Engineer: This site on a bacterial DUF4241 domain-containing protein mixes greasy side chains with charged ones, many on loops. A binder has to cover the former without stranding the latter away from water.

The target is: MFGDLFGKKNIAGPLAKIDYTQFFTAQQIDGIAVEQLPVGKLHLASGKIVAADPLVYLSVSLPFIKTVKPGDYDVIVSVASTEDMGERYAAVMVKFSDQLPVKWEMALTDENDINDLKHEDDYFGFPVDAGLGCFCDSRAQEAYIQFVREFYASHPQDNIYDDFFDPAFKANAKDPSDPHDIGDWLNFAVPGAENQKHNVVMFHSGFGDGYYPCYWGIDAQGEICSLVVDFMVFGSPPADPIK

The starting minibinder is: MSEFFIGVFFVGVRLTGFRPLFLDEIEDPELRDAVEEVARRAAEELGMEPDELLASIREHPLAVARADDGSIYVFARYLSPDGRDKTLLLRIRL

Here is the predicted structure of the unmutated complex.
Amino acid sequence: MFGDLFGKKNIAGPLAKIDYTQFFTAQQIDGIAVEQLPVGKLHLASGKIVAADPLVYLSVSLPFIKTVKPGDYDVIVSVASTEDMGERYAAVMVKFSDQLPVKWEMALTDENDINDLKHEDDYFGFPVDAGLGCFCDSRAQEAYIQFVREFYASHPQDNIYDDFFDPAFKANAKDPSDPHDIGDWLNFAVPGAENQKHNVVMFHSGFGDGYYPCYWGIDAQGEICSLVVDFMVFGSPPADPIK
Amino acid sequence: MSEFFIGVFFVGVRLTGFRPLFLDEIEDPELRDAVEEVARRAAEELGMEPDELLASIREHPLAVARADDGSIYVFARYLSPDGRDKTLLLRIRL
């Protein structure tokens, strides 16, 4: 009857074992202090969301199967004050409503085949090779690809991180006078797409390179109320991708 | 010498010079021909007609990067016969 009854769009991912609500409401997790850092809004023109490393994989990354209502949504970072590794971004959330999730479902792309999850702790995620993750709409992804292509057409000898993004991140550093504080987040308004409000919200990926899952927060009515990336600051180190 | 990988996102090699390029925008004809040749071999394993896979790959910019060992990594999106978007990694050694 309905397309959703016969389509692969309704495949639900495995439930998370962690209640990510506490990452954004508690003052500590496992004895480690946690703070919330707002990093502005994410504009979702289509409601199809991509999570990716914006410096390596964003141009080829697939959107999640599930979609949300188009709109502008707050993005909040959970900052953990670790004892030995300093401040680390433990998780990042996009908040779609004020409802609280009652469960967390793994976010999947069309490439993810749940039959590949052989062990209880297996998961799908996105790879990180430049120490950054991001969220963006699939239309913002298209605009971002065009921006990067135009950047290199005009600057064929440059490196886009060193020669374009580095000072933009530095502007968000806690202490800009510290040469080691390079800034950990950037809410990047895509040049040439200002009228469309396309942006890419970029953030440090916890301990850096790895393979990180995302989860949908599902409220008591069965509606999506949030999306989170888990940078695995609390628990096991990041794993290599499945396969 | 050149090879392909299906569904791999993390390669464990430091990549530099990452650039989104359409297949037709690869200026080096030796590289472009190698990409097409490896993609045609991948089509056989994917159960696709080679021209179908290449037509799909041409619809989106590739992600092209160089590794320290001189290999060239090419990430491509393609549409599988069942209508699902998927990715393909090509490692090119010229």

Analyst: All structures and binding effects here are computed estimates that no experiment has tested.

Engineer: What do the binder mutations E25D and F75Y do? Glu25 forms a salt bridge with target Arg149, and Phe75 lies against target Tyr57 and Val60.

Analyst: The modelled interaction gets much weaker, with no reliable placement of the binder. A shortened acid or a buried hydroxyl could be responsible.

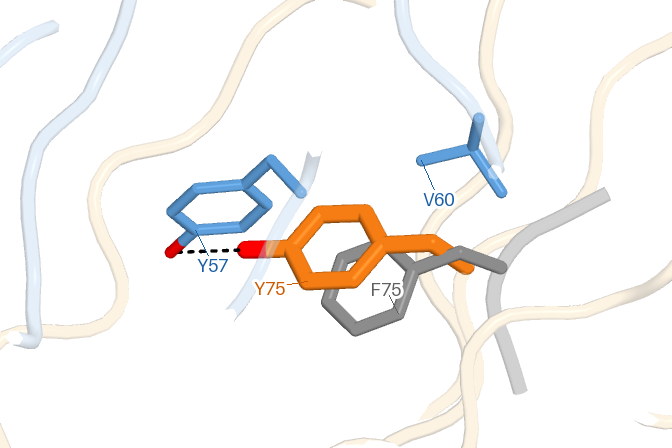
F75Y beside target Tyr57 and Val60, with the old side chain gray, the new one orange and target residues blue. These views use one predicted model apiece and draw its polar contacts as dashes; the text goes by what most predictions agree on, which may be fewer bonds.

Engineer: And R77T? Arg77, on a binder strand, rests on target Val60 and Leu62.

Analyst: It greatly weakens the modelled interaction, leaving the pose uncertain. Threonine is probably too short to reach that loop.

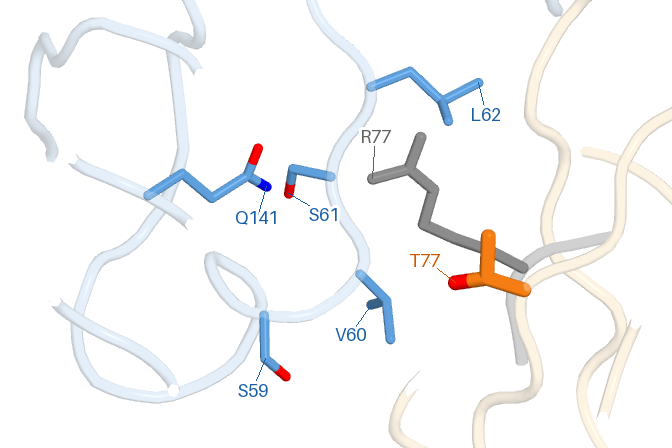
R77T, overlaid on the earlier pose, near target Val60 and Leu62.

Engineer: What about R84W? Binder Arg84 hydrogen-bonds to the backbone of target Asp110 and Asn112, but sits near the target's positive Lys8.

Analyst: The modelled interaction gets weaker. Tryptophan touches target Lys8 and Asp110, but the lost hydrogen bonds may outweigh any relief from repulsion.

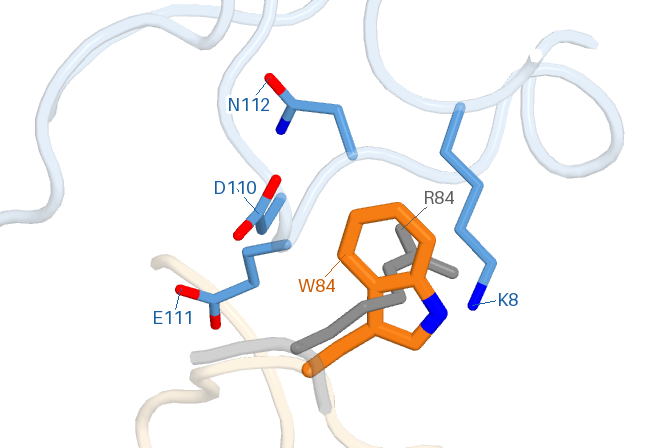
R84W among target Lys8, Asp110 and Asn112.

Engineer: Suppose R84F comes with K86T, where binder Lys86 only grazes target Leu62 and Glu111?

Analyst: This mutant's modelled interaction is far weaker. Phenylalanine also lacks arginine's hydrogen-bond donors, but without a dependable pose the cause stays open.

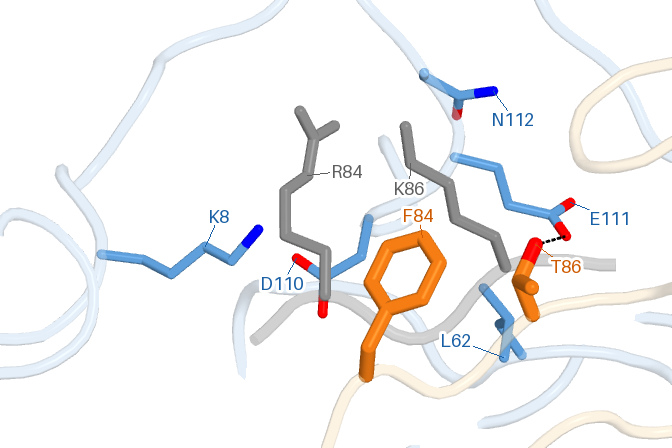
R84F and K86T near target Lys8, Leu62 and Glu111.

Engineer: How do E25V and R77Q fare, at the contacts with target Arg149 and with target Val60 and Leu62?

Analyst: They weaken the modelled interaction sharply, and no convincing complex emerges. Valine cannot form the salt bridge and glutamine is shorter than arginine; either could matter.

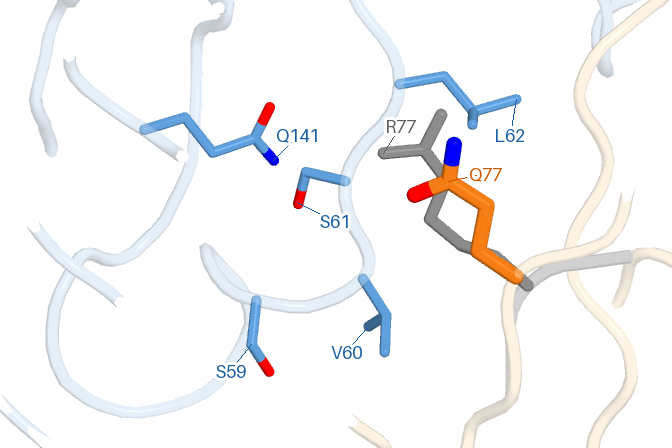
R77Q beside target Val60 and Leu62.

Engineer: And T87W? Binder Thr87 hydrogen-bonds to target Glu111 through both backbone and side chain.

Analyst: A much weaker modelled interaction results, with no settled position. Tryptophan removes the hydroxyl and probably crowds a close polar contact.

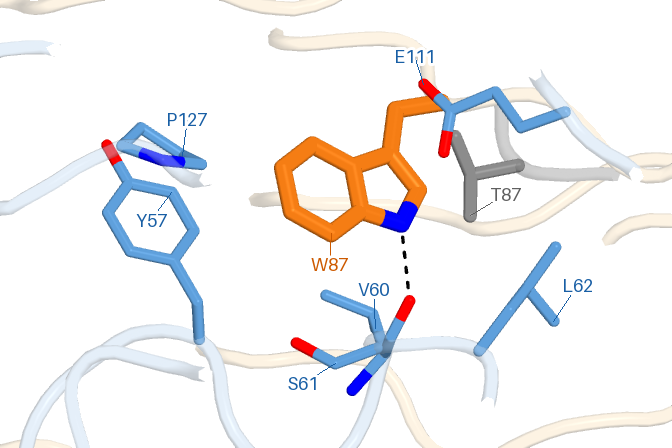
T87W near target Leu62 and Glu111.

Engineer: What of A63R, where the binder's strand residue Ala63 sits against target Val60?

Analyst: The modelled interaction weakens greatly. The new contacts are uncertain, but a long, charged side chain plausibly fits badly against valine.

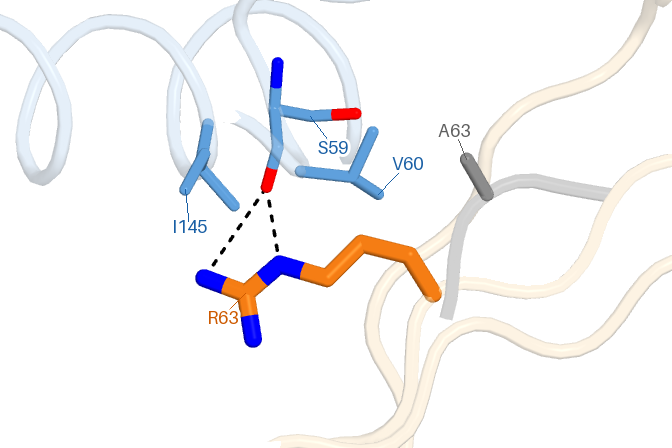
A63R near target Ser59, Val60 and Ile145.

Engineer: Take F9E with F75L. Binder Phe9 brushes target Tyr57 and Pro127, while Phe75 covers target Tyr57 and Val60.

Analyst: The modelled interaction comes out weaker. Glu9 gains a salt bridge to target Lys243 and Leu75 keeps both partners, but binder Phe10 leaves target Pro241. The bridge may not repay the lost packing.

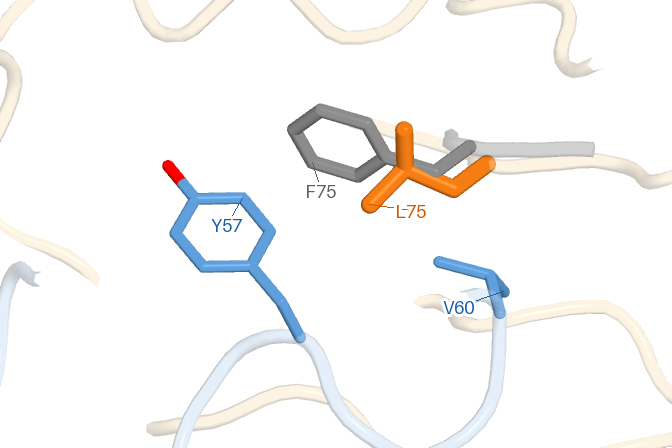
F75L against target Tyr57 and Val60.

Engineer: What about R19F and D85M? Binder Arg19 meets target Tyr152 and the Pro156 backbone; binder Asp85 touches target Leu62, near the target's negative Asp110.

Analyst: Together they make the modelled interaction far weaker, with no trustworthy pose. Losing Arg19's hydrogen bond is one possible cause.

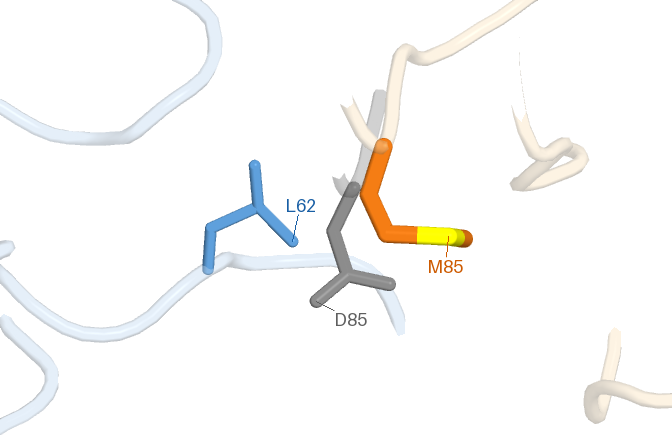
D85M beside target Leu62.

Engineer: And F22L with R77K? Binder Phe22 leans on target Arg149, and Arg77 on target Val60 and Leu62.

Analyst: Again the modelled interaction is much weaker and the placement unresolved. Keeping the positive charge is not enough here, though the smaller leucine could also be responsible.

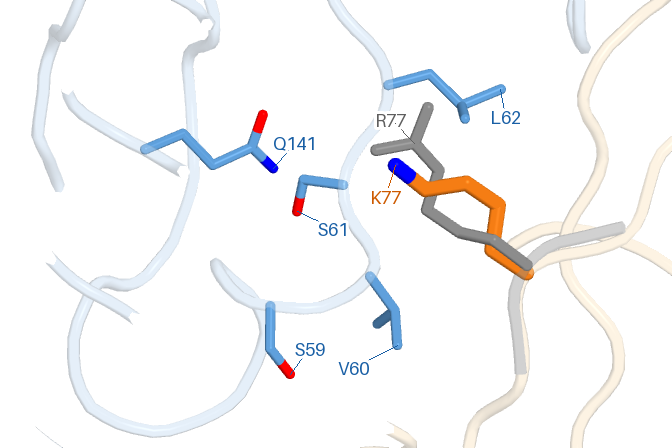
R77K near target Val60 and Leu62.

Engineer: How about F18R and A63S? Binder Phe18 and Ala63 touch target Val56 and Val60, respectively.

Analyst: The pair weakens the modelled interaction severely, giving no clear arrangement. Both put polar groups by valines, which is probably unfavorable. The starting design remains the running best.

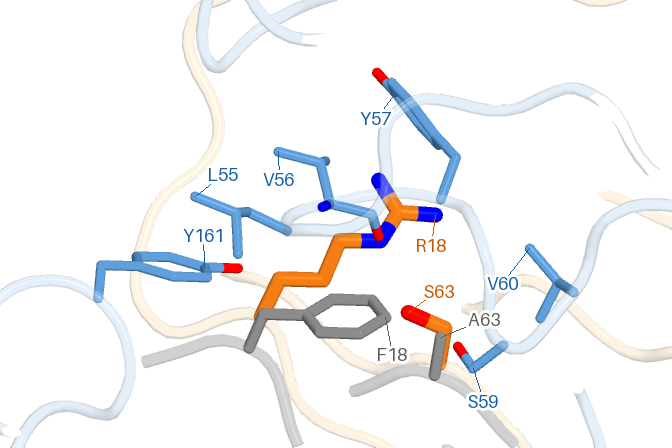
F18R and A63S near target Val56 and Val60.

Engineer: What does F9N do, replacing the binder loop's light contact with target Tyr57 and Pro127?

Analyst: The modelled interaction gets much stronger, making this the running best. Asn9 meets target Tyr211 and Ala239 and hydrogen-bonds to the target's Asp240 backbone. Binder Phe10 gains target Pro127 and Asp240, although binder Arg84 loses its hydrogen bonds. A small polar residue may let the loop settle differently.

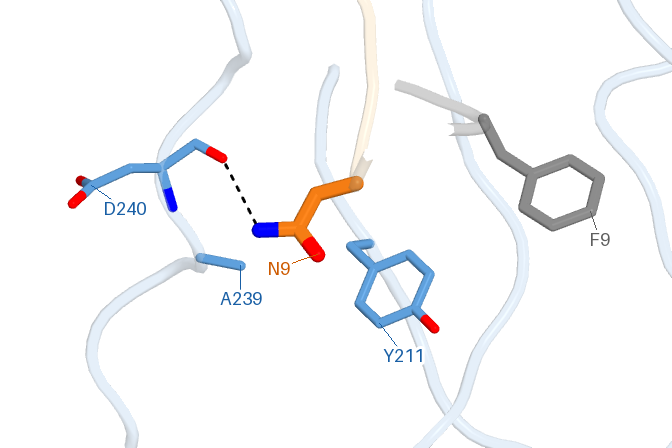
F9N near target Tyr211, Ala239 and Asp240, with the old binder overlaid on the new pose.

Engineer: Suppose V8L and L89F are added? Binder Val8 contacts target Ile242, which binder Leu89 only skims.

Analyst: The modelled interaction strengthens, and both join the running best. Leu8 reaches target Tyr57, Val60 and Pro127, while Phe89 has no consistent partner. That suggests leucine fills a hydrophobic patch, but neither mutation appears alone.

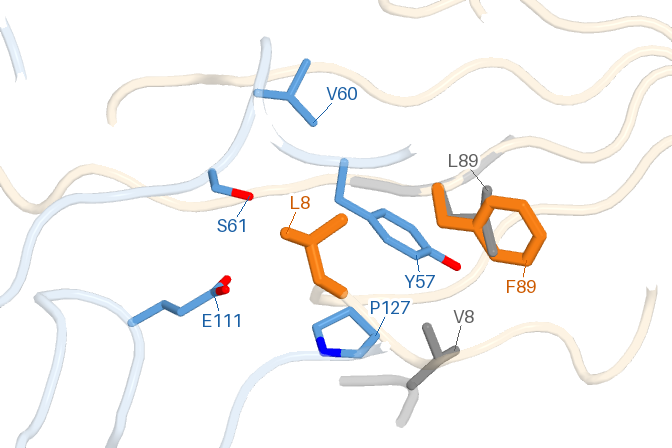
V8L and L89F with target Tyr57, Val60 and Pro127, the old binder overlaid on the new pose.

Engineer: And N9W with G17F? Binder Asn9 now hydrogen-bonds through its backbone to target Tyr57; Gly17 hardly reaches target Leu55, Tyr152 and Asn159.

Analyst: That makes the modelled interaction far weaker. Trp9 finds target Lys243, and Phe17 target Val56 and Tyr57, but hydrogen bonds to target Asp129 and Pro156 disappear. The added bulk may displace the loop.

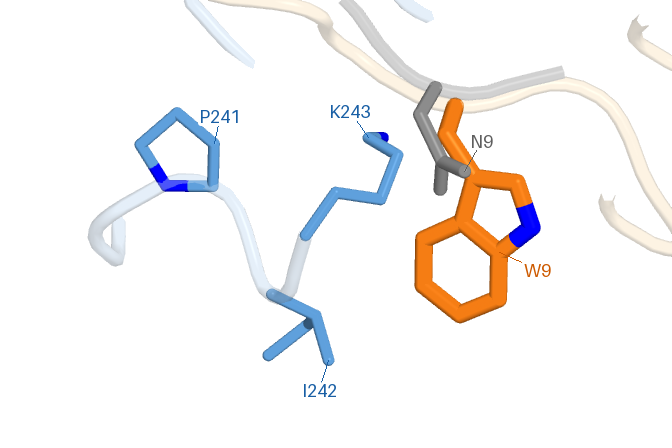
N9W near target Pro241, Ile242 and Lys243.

Engineer: What about F18I and P20L? Binder Phe18 rests on target Val56, and Pro20 on the target helix at Val148 and Arg149.

Analyst: A stronger modelled interaction follows, so both carry forward. Ile18 keeps its partner and adds a backbone hydrogen bond to target Tyr152. Leu20 additionally covers target Ser59 and Ile145. The branched pair probably fits this surface more closely.

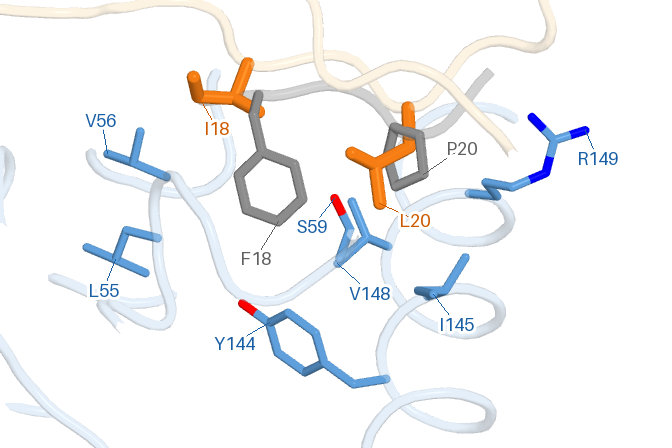
F18I and P20L against target Val56, Ile145, Val148 and Arg149.

Engineer: How do T16L and D85L fare? Binder Thr16 and Asp85 have only glancing contact with target Asn159 and Leu62, respectively.

Analyst: The modelled interaction becomes much weaker. Leu85 settles against target Leu62 and Leu16 stays marginal, while binder Phe10 and Val11 lose contacts. The local changes do not explain those losses.

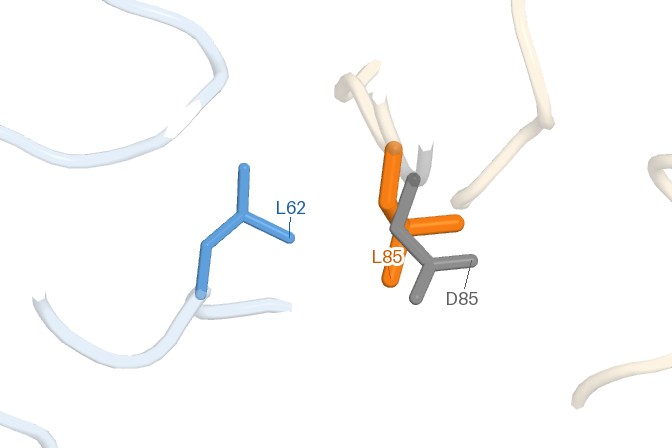
D85L beside target Leu62.

Engineer: And N9M with F10D? Binder Asn9 touches target Tyr57 and Ile242; Phe10 lies among target Pro127, Asp129, Asp209, Asp240 and Pro241.

Analyst: They greatly weaken the modelled interaction, and no credible pose remains. Aspartate would likely sacrifice the ring's packing and repel those acids, though methionine may contribute.

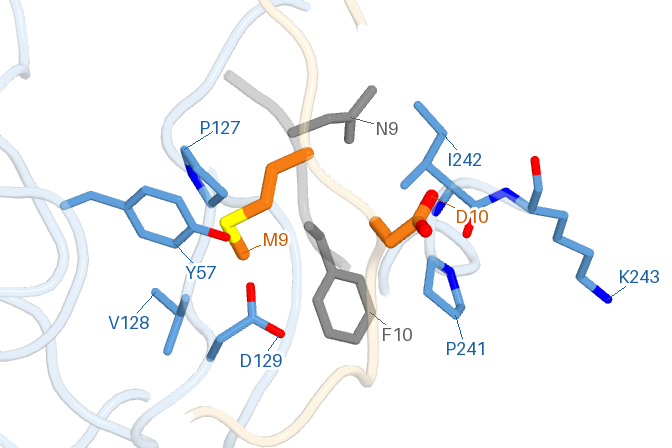
N9M and F10D, overlaid on the earlier pose, near target Pro127, Asp129 and Ile242.

Engineer: What of L21V and R77M? Binder Leu21 grazes target Arg149, while Arg77 now touches target Leu62 and hydrogen-bonds to the target's Ser61 backbone.

Analyst: The modelled interaction is far weaker, with the binder's position in doubt. Methionine cannot donate that hydrogen bond, a plausible cause that this pair does not isolate.

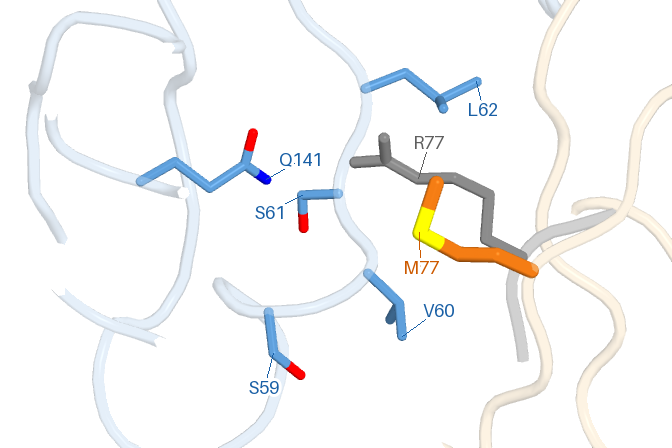
R77M, overlaid on the earlier pose, near target Ser61 and Leu62.

Engineer: Which design is best overall?

Analyst: The one carrying V8L, F9N, F18I, P20L and L89F, whose modelled interaction is much stronger than the starting design's.

Its sequence is: MSEFFIGLNFVGVRLTGIRLLFLDEIEDPELRDAVEEVARRAAEELGMEPDELLASIREHPLAVARADDGSIYVFARYLSPDGRDKTLFLRIRL

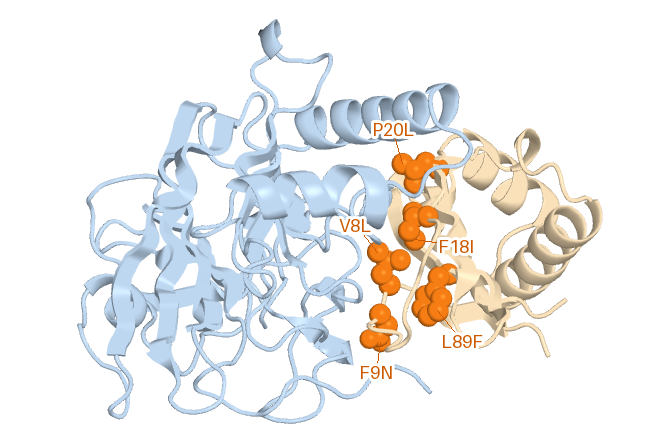
The final complex, target pale blue and binder pale orange, with side chains that differ from the start as orange spheres.

Engineer: What does this target want from a binder?

Analyst: The predictions favor a binder loop with aliphatic Leu8, small polar Asn9 and aromatic Phe10, whose backbone hydrogen-bonds to target Tyr57, Asp129 and Ile242. They favor branched hydrophobic residues at binder positions 18 and 20, against target Val56 and the helix, and Phe75 over target Val56 and Tyr57.

Polar contacts complete the modelled interface: binder Arg19 with target Tyr152 and nearby backbone, Glu25 with target Arg149, Arg77 with target Ser61, and Thr87 with target Glu111. Single mutations argue against shortening Arg77 to threonine, placing arginine at binder position 63, or placing tryptophan at 84 or 87. Paired mutations add less certain warnings against an acid at 10, large rings at 9 and 17, and hydrophobic replacements at 85.